# Side-chain replacements in a minibinder against an ArsR family regulator

Target, a bacterial ArsR family transcriptional regulator: MQAAVTFAKALADLTRLRVIAALRQRELCVCELCDALEATQSTLSTHLTLLRDAGITRTRKQGKWIYYRLSNEAAPLIETFLCHFADARRDKRMRRDTDRVRQRLKLRENGCCNVGFKQHRMGKRLKLRENGCCNGRF

Starting binder, 65 residues: NSKEKIEQKIKDLKELKRAVVKAFKEGIKEADSKEDRRALKRMRRILVKVINMEIAKQKELLANQ

This is the structural model for those sequences.
């Protein structure tokens, strides 16, 4: 009832749908989402709050990093939707997002973002993320 | 009472579909560009299709007990 309205409103935005699609593979921190979607932290923080409040995502904190993932409660309908959406995802933007997530995950050390992570040659803006982009600040 | 659970699931899915149509109408109005509005219309169509497929699946289960 009220949950269905809140859930539907959370899905009715392109940026939030891009976040949901990006989280399909693996949990991601804010820095990784910003890099993948080519969005600022200020832009994404509002969307991430709406998704969490709607029960679509959950967070876990490990050290100073906050990781977002799709919730188990929302996953059955979301996964069915994403499967059909992936069939129609000839959208260049969504495909680019997926590729950027894969590239970003290759830069992880011990499965996570680490403070002081050395700048990767392919991604100079990763140095800025090492300066606290993933510190859980919203 | 699996029959009642299936009937309730169908009712919940119909409510979700109505909420999706309404929410996407507002989301499309708020979109920043024509490209974004077109993408949201496409996504609305897919989500409604998926909900309708799930409703049909539940109706088949109900008929088979």
């Amino acid at each position: 009832m009220q949950a269905a309205v809140t859930f539907a409103k959370a899905l009715a935005d392109l940026t939030r749908l891009r976040v949901i699609a990006a989280l399909r593979q693996r949990e991601l921190c804010v820095c990784e989402l910003c890099d993948a979607l080519e969005a600022t932290q200020s832009t994404l923080s509002t969307h991430l709050t709406l998704l969490r409040d709607a029960g679509i995502t959950r967070t876990r904190k490990q050290g100073k990093w906050i990781y977002y993932r799709l919730s188990n409660e929302a996953a059955p309908l979301i996964e069915t939707f994403l499967c059909h959406f992936a069939d129609a995802r000839r959208d260049k933007r969504m495909r680019r997002d997926t590729d950027r997530v894969r590239q970003r995950l290759k830069l992880r050390e011990n499965g996570c973002c680490n403070v002081g992570f050395k700048q990767h040659r392919m991604g100079k803006r990763l140095k800025l993320r090492e300066n606290g982009c993933c510190n859980g600040r919203f | 009472n699996s029959k009642e659970k299936i009937e309730q699931k169908i009712k919940d899915l119909k409510e979700l579909k109505r909420a999706v149509v309404k929410a996407f109408k507002e989301g499309i109005k708020e979109a920043d560009s024509k490209e974004d509005r077109r993408a949201l219309k496409r996504m609305r169509r897919i989500l409604v299709k998926v909900i309708n497929m799930e409703i049909a699946k539940q109706k088949e289960l109900l008929a088979n007990q």

The site was largely helical. The binder's first helix lay along the target's N-terminal stretch, from Met1 to Ala12. Its second helix met target Asp13, Leu14 and Leu17, the ring-bearing cluster of Phe81, His84 and Phe85, and the charged Asp91 and Arg93.

All structures and binding effects described here were computed, and none was tested by experiment. Each step was compared with the baseline, the best design up to that point.

## Step 1: F24N

F24N was predicted to be strongly affinity-reducing. Binder Phe24, in the first helix, had rested against target Leu11 and Ala12. With the small, polar asparagine, no reliable binding arrangement emerged, suggesting that this patch needed a large nonpolar partner.

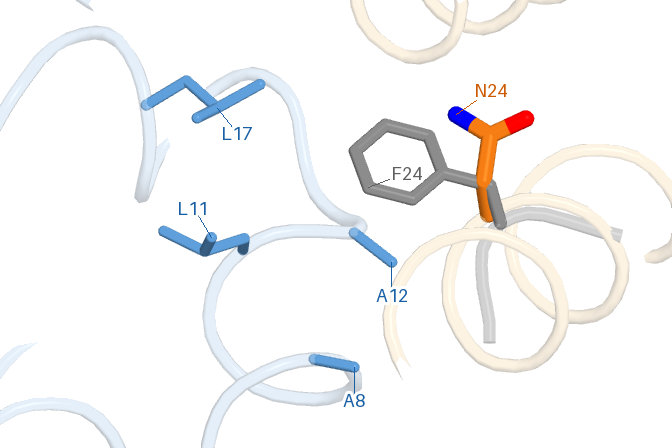
F24N, laid onto the earlier pose near target Leu11 and Ala12, with the old side chain gray, the new one orange and target residues blue. Throughout, dashed lines are the polar contacts of just the one model drawn; the text goes by what most predictions agree on, which may be fewer bonds.

## Step 2: A39L

Introducing A39L gave no appreciable shift in predicted binding. Binder Ala39, in the second helix, had only grazed target Leu14 and Asp91, whereas leucine reached Leu14 and Phe85. Binder Arg42 also switched its salt bridge from target Asp91 to Asp87. The added contact brought no clear benefit, and the baseline stood.

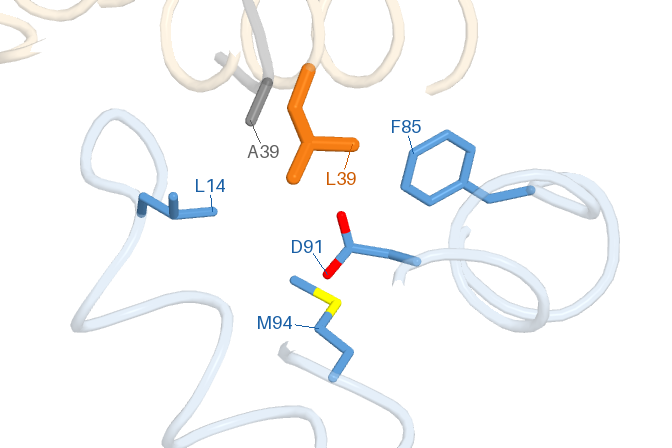
A39L with target Leu14, Phe85, Asp91 and Met94.

## Step 3: D36E/L47I

As a result of D36E/L47I, much predicted affinity was lost. In the binder's second helix, Glu36 still touched target Leu14 but lacked the salt bridge that Asp36 had made with Arg93. Ile47 retained target Phe81 but lost Leu11. Both replacements preserved chemistry while altering shape, and either could have been responsible.

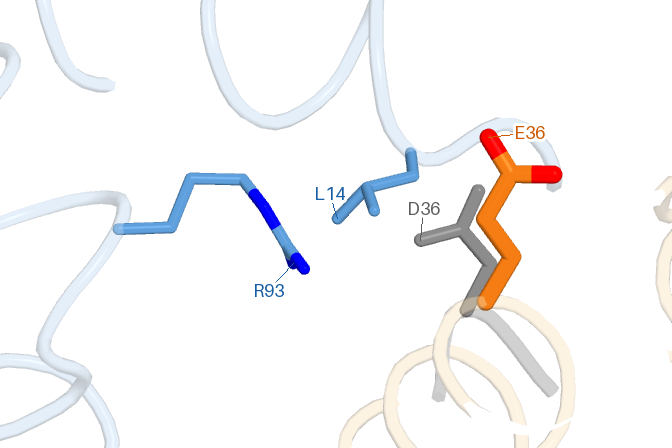
D36E with target Leu14 and Arg93.

## Step 4: E15P/L16P

The E15P/L16P variant was modelled to bind far less tightly than the baseline. Binder Glu15 had hydrogen-bonded to the backbone of target Met1, and Leu16 had leaned on Ala4. The variant could not be placed with confidence. Proline lacks a backbone amide hydrogen, so consecutive prolines probably disrupted the first helix.

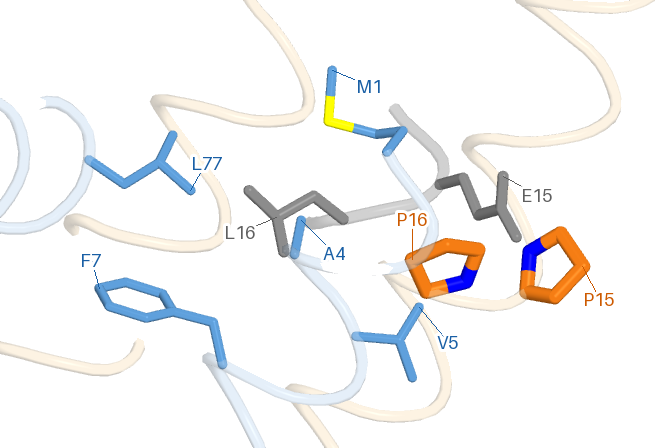
E15P/L16P with target Met1, Ala4, Val5, Phe7 and Leu77.

## Step 5: F24L

Owing to F24L, the predicted complex weakened greatly. Binder Phe24's contacts with target Leu11 and Ala12 gave way to an uncertain binding arrangement. Since leucine is also nonpolar, hydrophobicity alone seemed insufficient, and the ring's size or flat shape probably mattered.

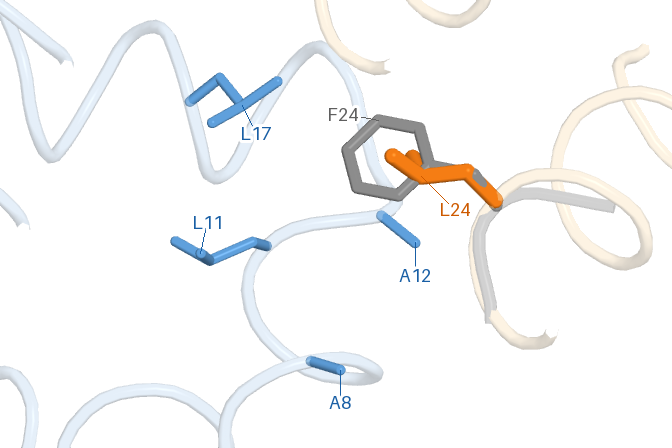
F24L, laid onto the earlier pose near target Ala8, Leu11, Ala12 and Leu17.

## Step 6: F24L/E35Y

F24L/E35Y was computed to be sharply affinity-reducing. Besides removing the ring beside target Leu11 and Ala12, it replaced binder Glu35, which had only brushed target Arg93. No dependable arrangement was found. Tyr35 did not rescue F24L, but its own effect remained unknown.

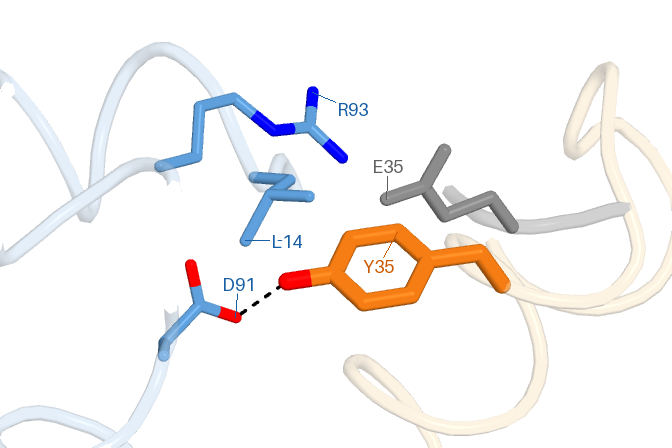
E35Y with target Leu14, Asp91 and Arg93.

## Step 7: G27Y

Introducing G27Y brought a steep decline in predicted binding. Binder Gly27, in the first helix, had made glancing contact with target Ala12, and the variant had no well-defined placement. Tyrosine probably demanded room that this close approach did not offer.

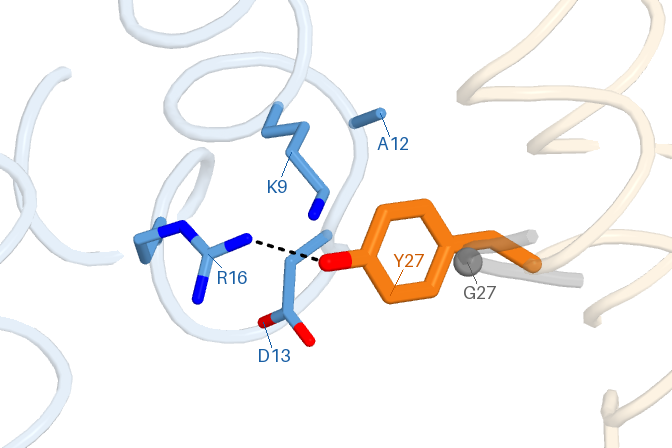
G27Y with target Lys9, Ala12, Asp13 and Arg16.

## Step 8: E15M/L16V

With E15M/L16V, predicted affinity fell a long way. Binder Met15 still touched target Met1 but could not reproduce glutamate's hydrogen bond to its backbone. Val16, shorter than leucine and less suited to helices, scarcely reached target Ala4. The two losses could not be separated.

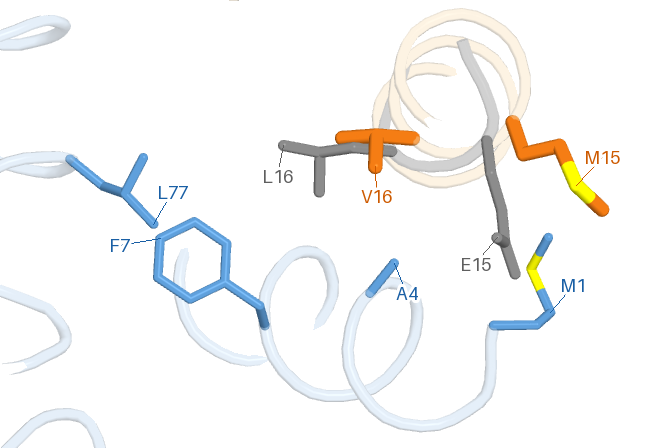
E15M/L16V with target Met1, Ala4, Phe7 and Leu77.

## Step 9: F24Y

The F24Y variant was expected to bind much less tightly than the baseline. Binder Tyr24 kept the contacts with target Leu11 and Ala12 and added a hydrogen bond to the Leu11 backbone. However, the binder shifted, and its Ile46 lost contact with target Phe81. Accommodating the hydroxyl apparently cost more than the new bond returned.

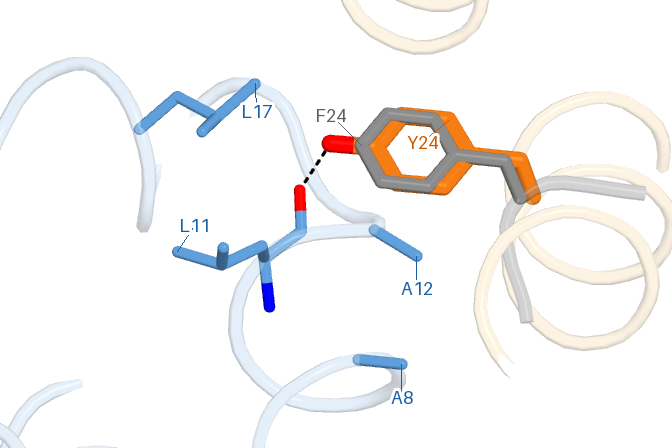
F24Y with target Ala8, Leu11, Ala12 and Leu17.

## Step 10: M53H

After M53H, the modelled complex held about as well as before. Binder Met53, late in the second helix, had lain against target His84, while histidine found no lasting partner. That contact therefore seemed dispensable. The baseline was retained.

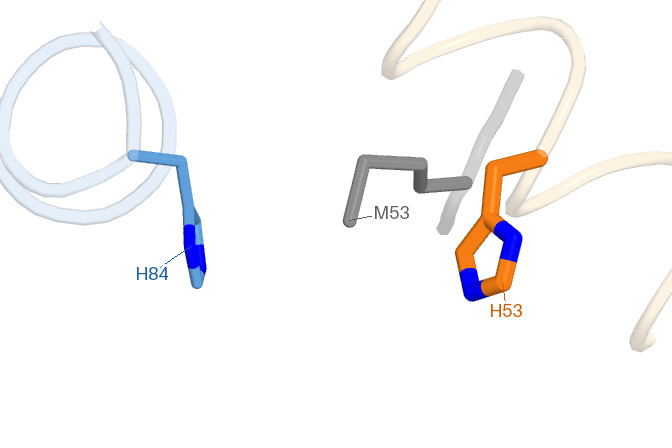
M53H with target His84.

## Step 11: L40S

L40S was predicted to be heavily affinity-reducing. Binder Leu40, in the second helix, had sat against target Asp13, and serine left the binding arrangement unresolved. Although its neighbor was charged, this position apparently needed more bulk than a small polar group supplied.

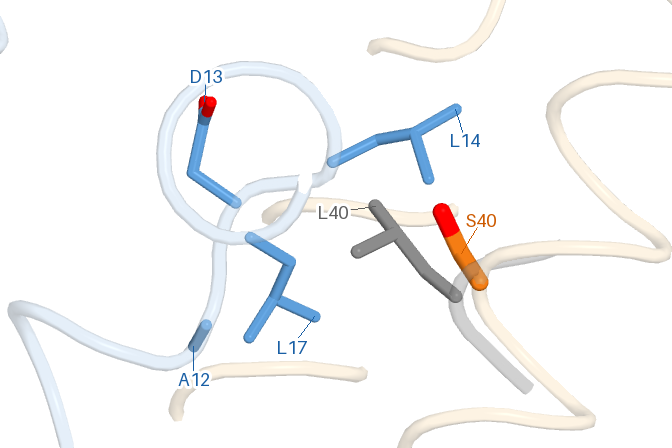
L40S with target Ala12, Asp13, Leu14 and Leu17.

## Step 12: F24L/M43Y

Introducing F24L/M43Y produced a large decline in computed binding. Binder Leu24 touched target Ala12 but missed Leu11. Binder Met43 had contacted target Leu17 and Phe85; tyrosine instead met Leu14, Leu17 and Met94 and hydrogen-bonded to Asp91. Binder Ile46 and Val50 both lost target His84. Since F24L was already damaging alone, Tyr43 could not be judged separately.

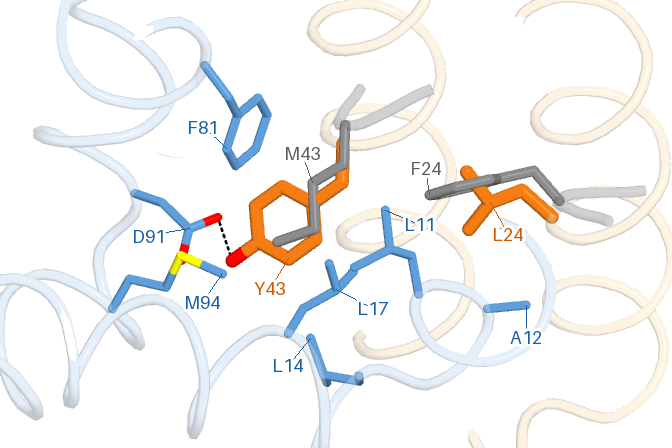
F24L/M43Y with target Leu11, Ala12, Leu14, Leu17, Phe81, Asp91 and Met94.

## Step 13: I46T/Q58N

As a result of I46T/Q58N, predicted affinity was neither clearly gained nor lost. Binder Thr46, branched like isoleucine but smaller and more polar, kept the second helix's contacts with target Phe81, His84 and Phe85. Neither residue at binder position 58 engaged the target steadily. Binder Met43 gained contact with target Met94, but the pair was not carried forward.

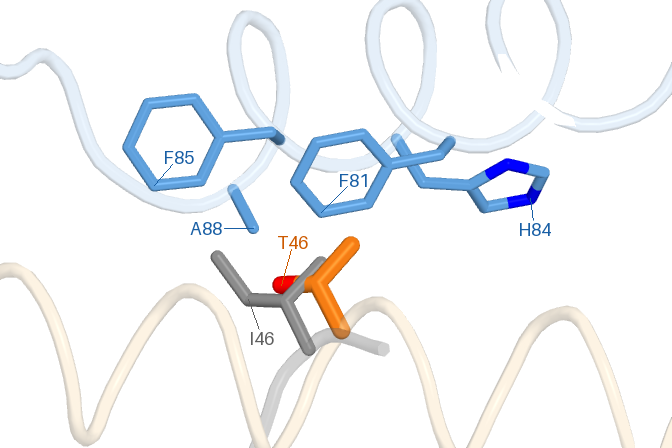
I46T with target Phe81, His84, Phe85 and Ala88.

## Step 14: L16F/F24I

The L16F/F24I variant was modelled to bind far more weakly than the baseline. Binder Leu16 and Phe24 had held the first helix against target Ala4, Leu11 and Ala12, and the variant found no convincing placement. The result agreed with the earlier sensitivity of position 24, although Phe16 might also have contributed.

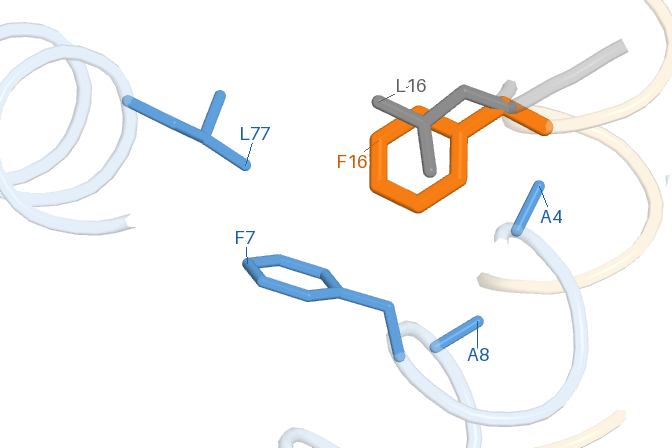
L16F with target Ala4, Phe7, Ala8 and Leu77.

## Step 15: A39M/L40Y

Owing to A39M/L40Y, the predicted complex strengthened. Binder Met39 reached target Leu14, Phe85 and Asp91, which alanine had touched lightly or not at all. Binder Tyr40 kept leucine's contact with target Asp13, added Leu14 and hydrogen-bonded to the Leu14 backbone. Binder Arg42 lost its salt bridge with target Asp91.

Fuller coverage around Leu14 plausibly outweighed that loss, though neither replacement was tested alone. Both were carried into the new baseline.

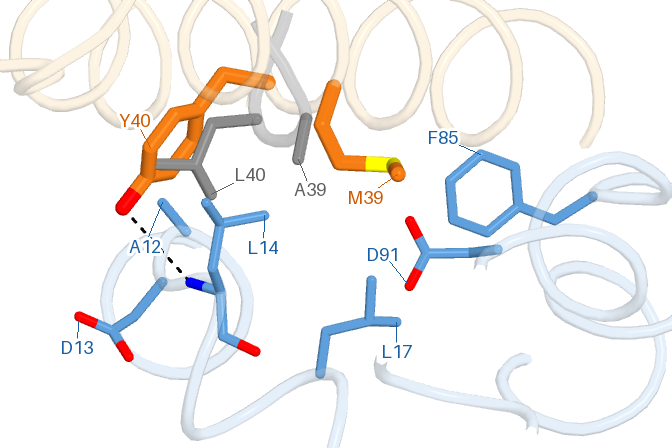
A39M/L40Y with target Ala12, Asp13, Leu14, Leu17, Phe85 and Asp91.

## Step 16: I46T

On this baseline, I46T was predicted to be affinity-enhancing, and it was kept. Binder Thr46 touched target Phe81, His84 and Phe85, as isoleucine had, while binder Met39 gained contact with target Asp87. The smaller residue may have let the helix settle, but the contacts did not fully explain the gain. The neutral result in step 13 had come with Q58N and without Met39 and Tyr40, so context probably mattered.

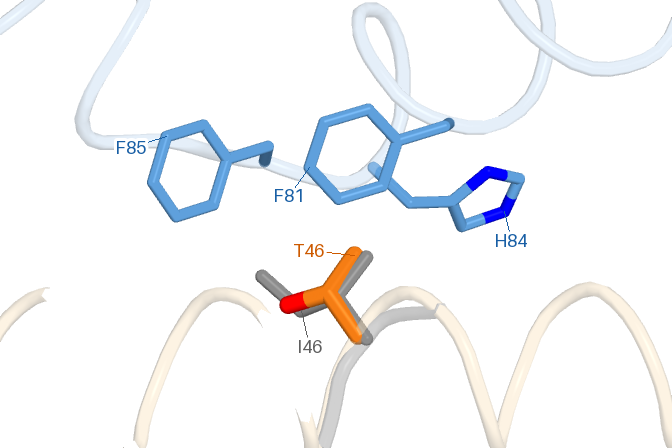
I46T with target Phe81, His84 and Phe85.

## The resulting design

The best design carried A39M/L40Y/I46T. It was predicted to bind far better than the starting binder, with a confidently modelled interface.

Final binder: NSKEKIEQKIKDLKELKRAVVKAFKEGIKEADSKEDRRMYKRMRRTLVKVINMEIAKQKELLANQ

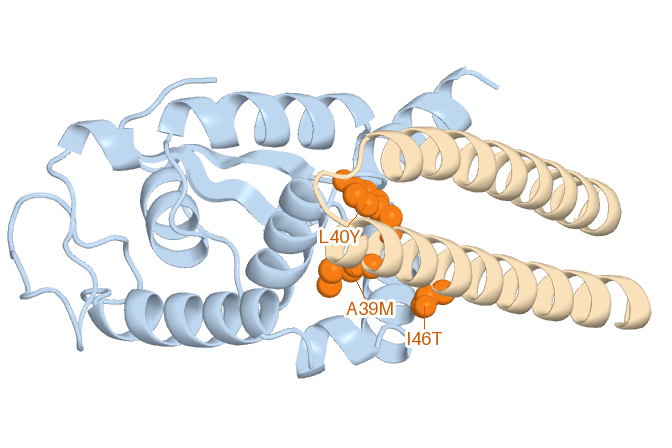
The whole final complex, with the target pale blue, the binder pale orange and the side chains that differ from the start as orange spheres.

## What the target wanted from a binder

In the binder's first helix, the predictions favored phenylalanine at position 24, against target Leu11 and Ala12. Smaller residues and even tyrosine fared badly there. They also favored glycine over a bulky ring at 27, and keeping Glu15 and Leu16 against target Met1 and Ala4, although those two were never changed singly.

In the second helix, the predictions favored the long, flexible Met39 together with the aromatic, hydrogen-bonding Tyr40 around target Leu14. Alongside them, compact Thr46 suited target Phe81, His84 and Phe85. Binder Met43, Leu47 and Val50 completed this largely nonpolar face, and Asp36 and Arg42 formed salt bridges with target Arg93 and Asp87, but their individual contributions were not isolated. Position 53 tolerated losing its contact.

The predictions argued against prolines in the first helix, a small polar residue at 40, and added contacts that came at the expense of the second helix's hold on target Phe81 or His84.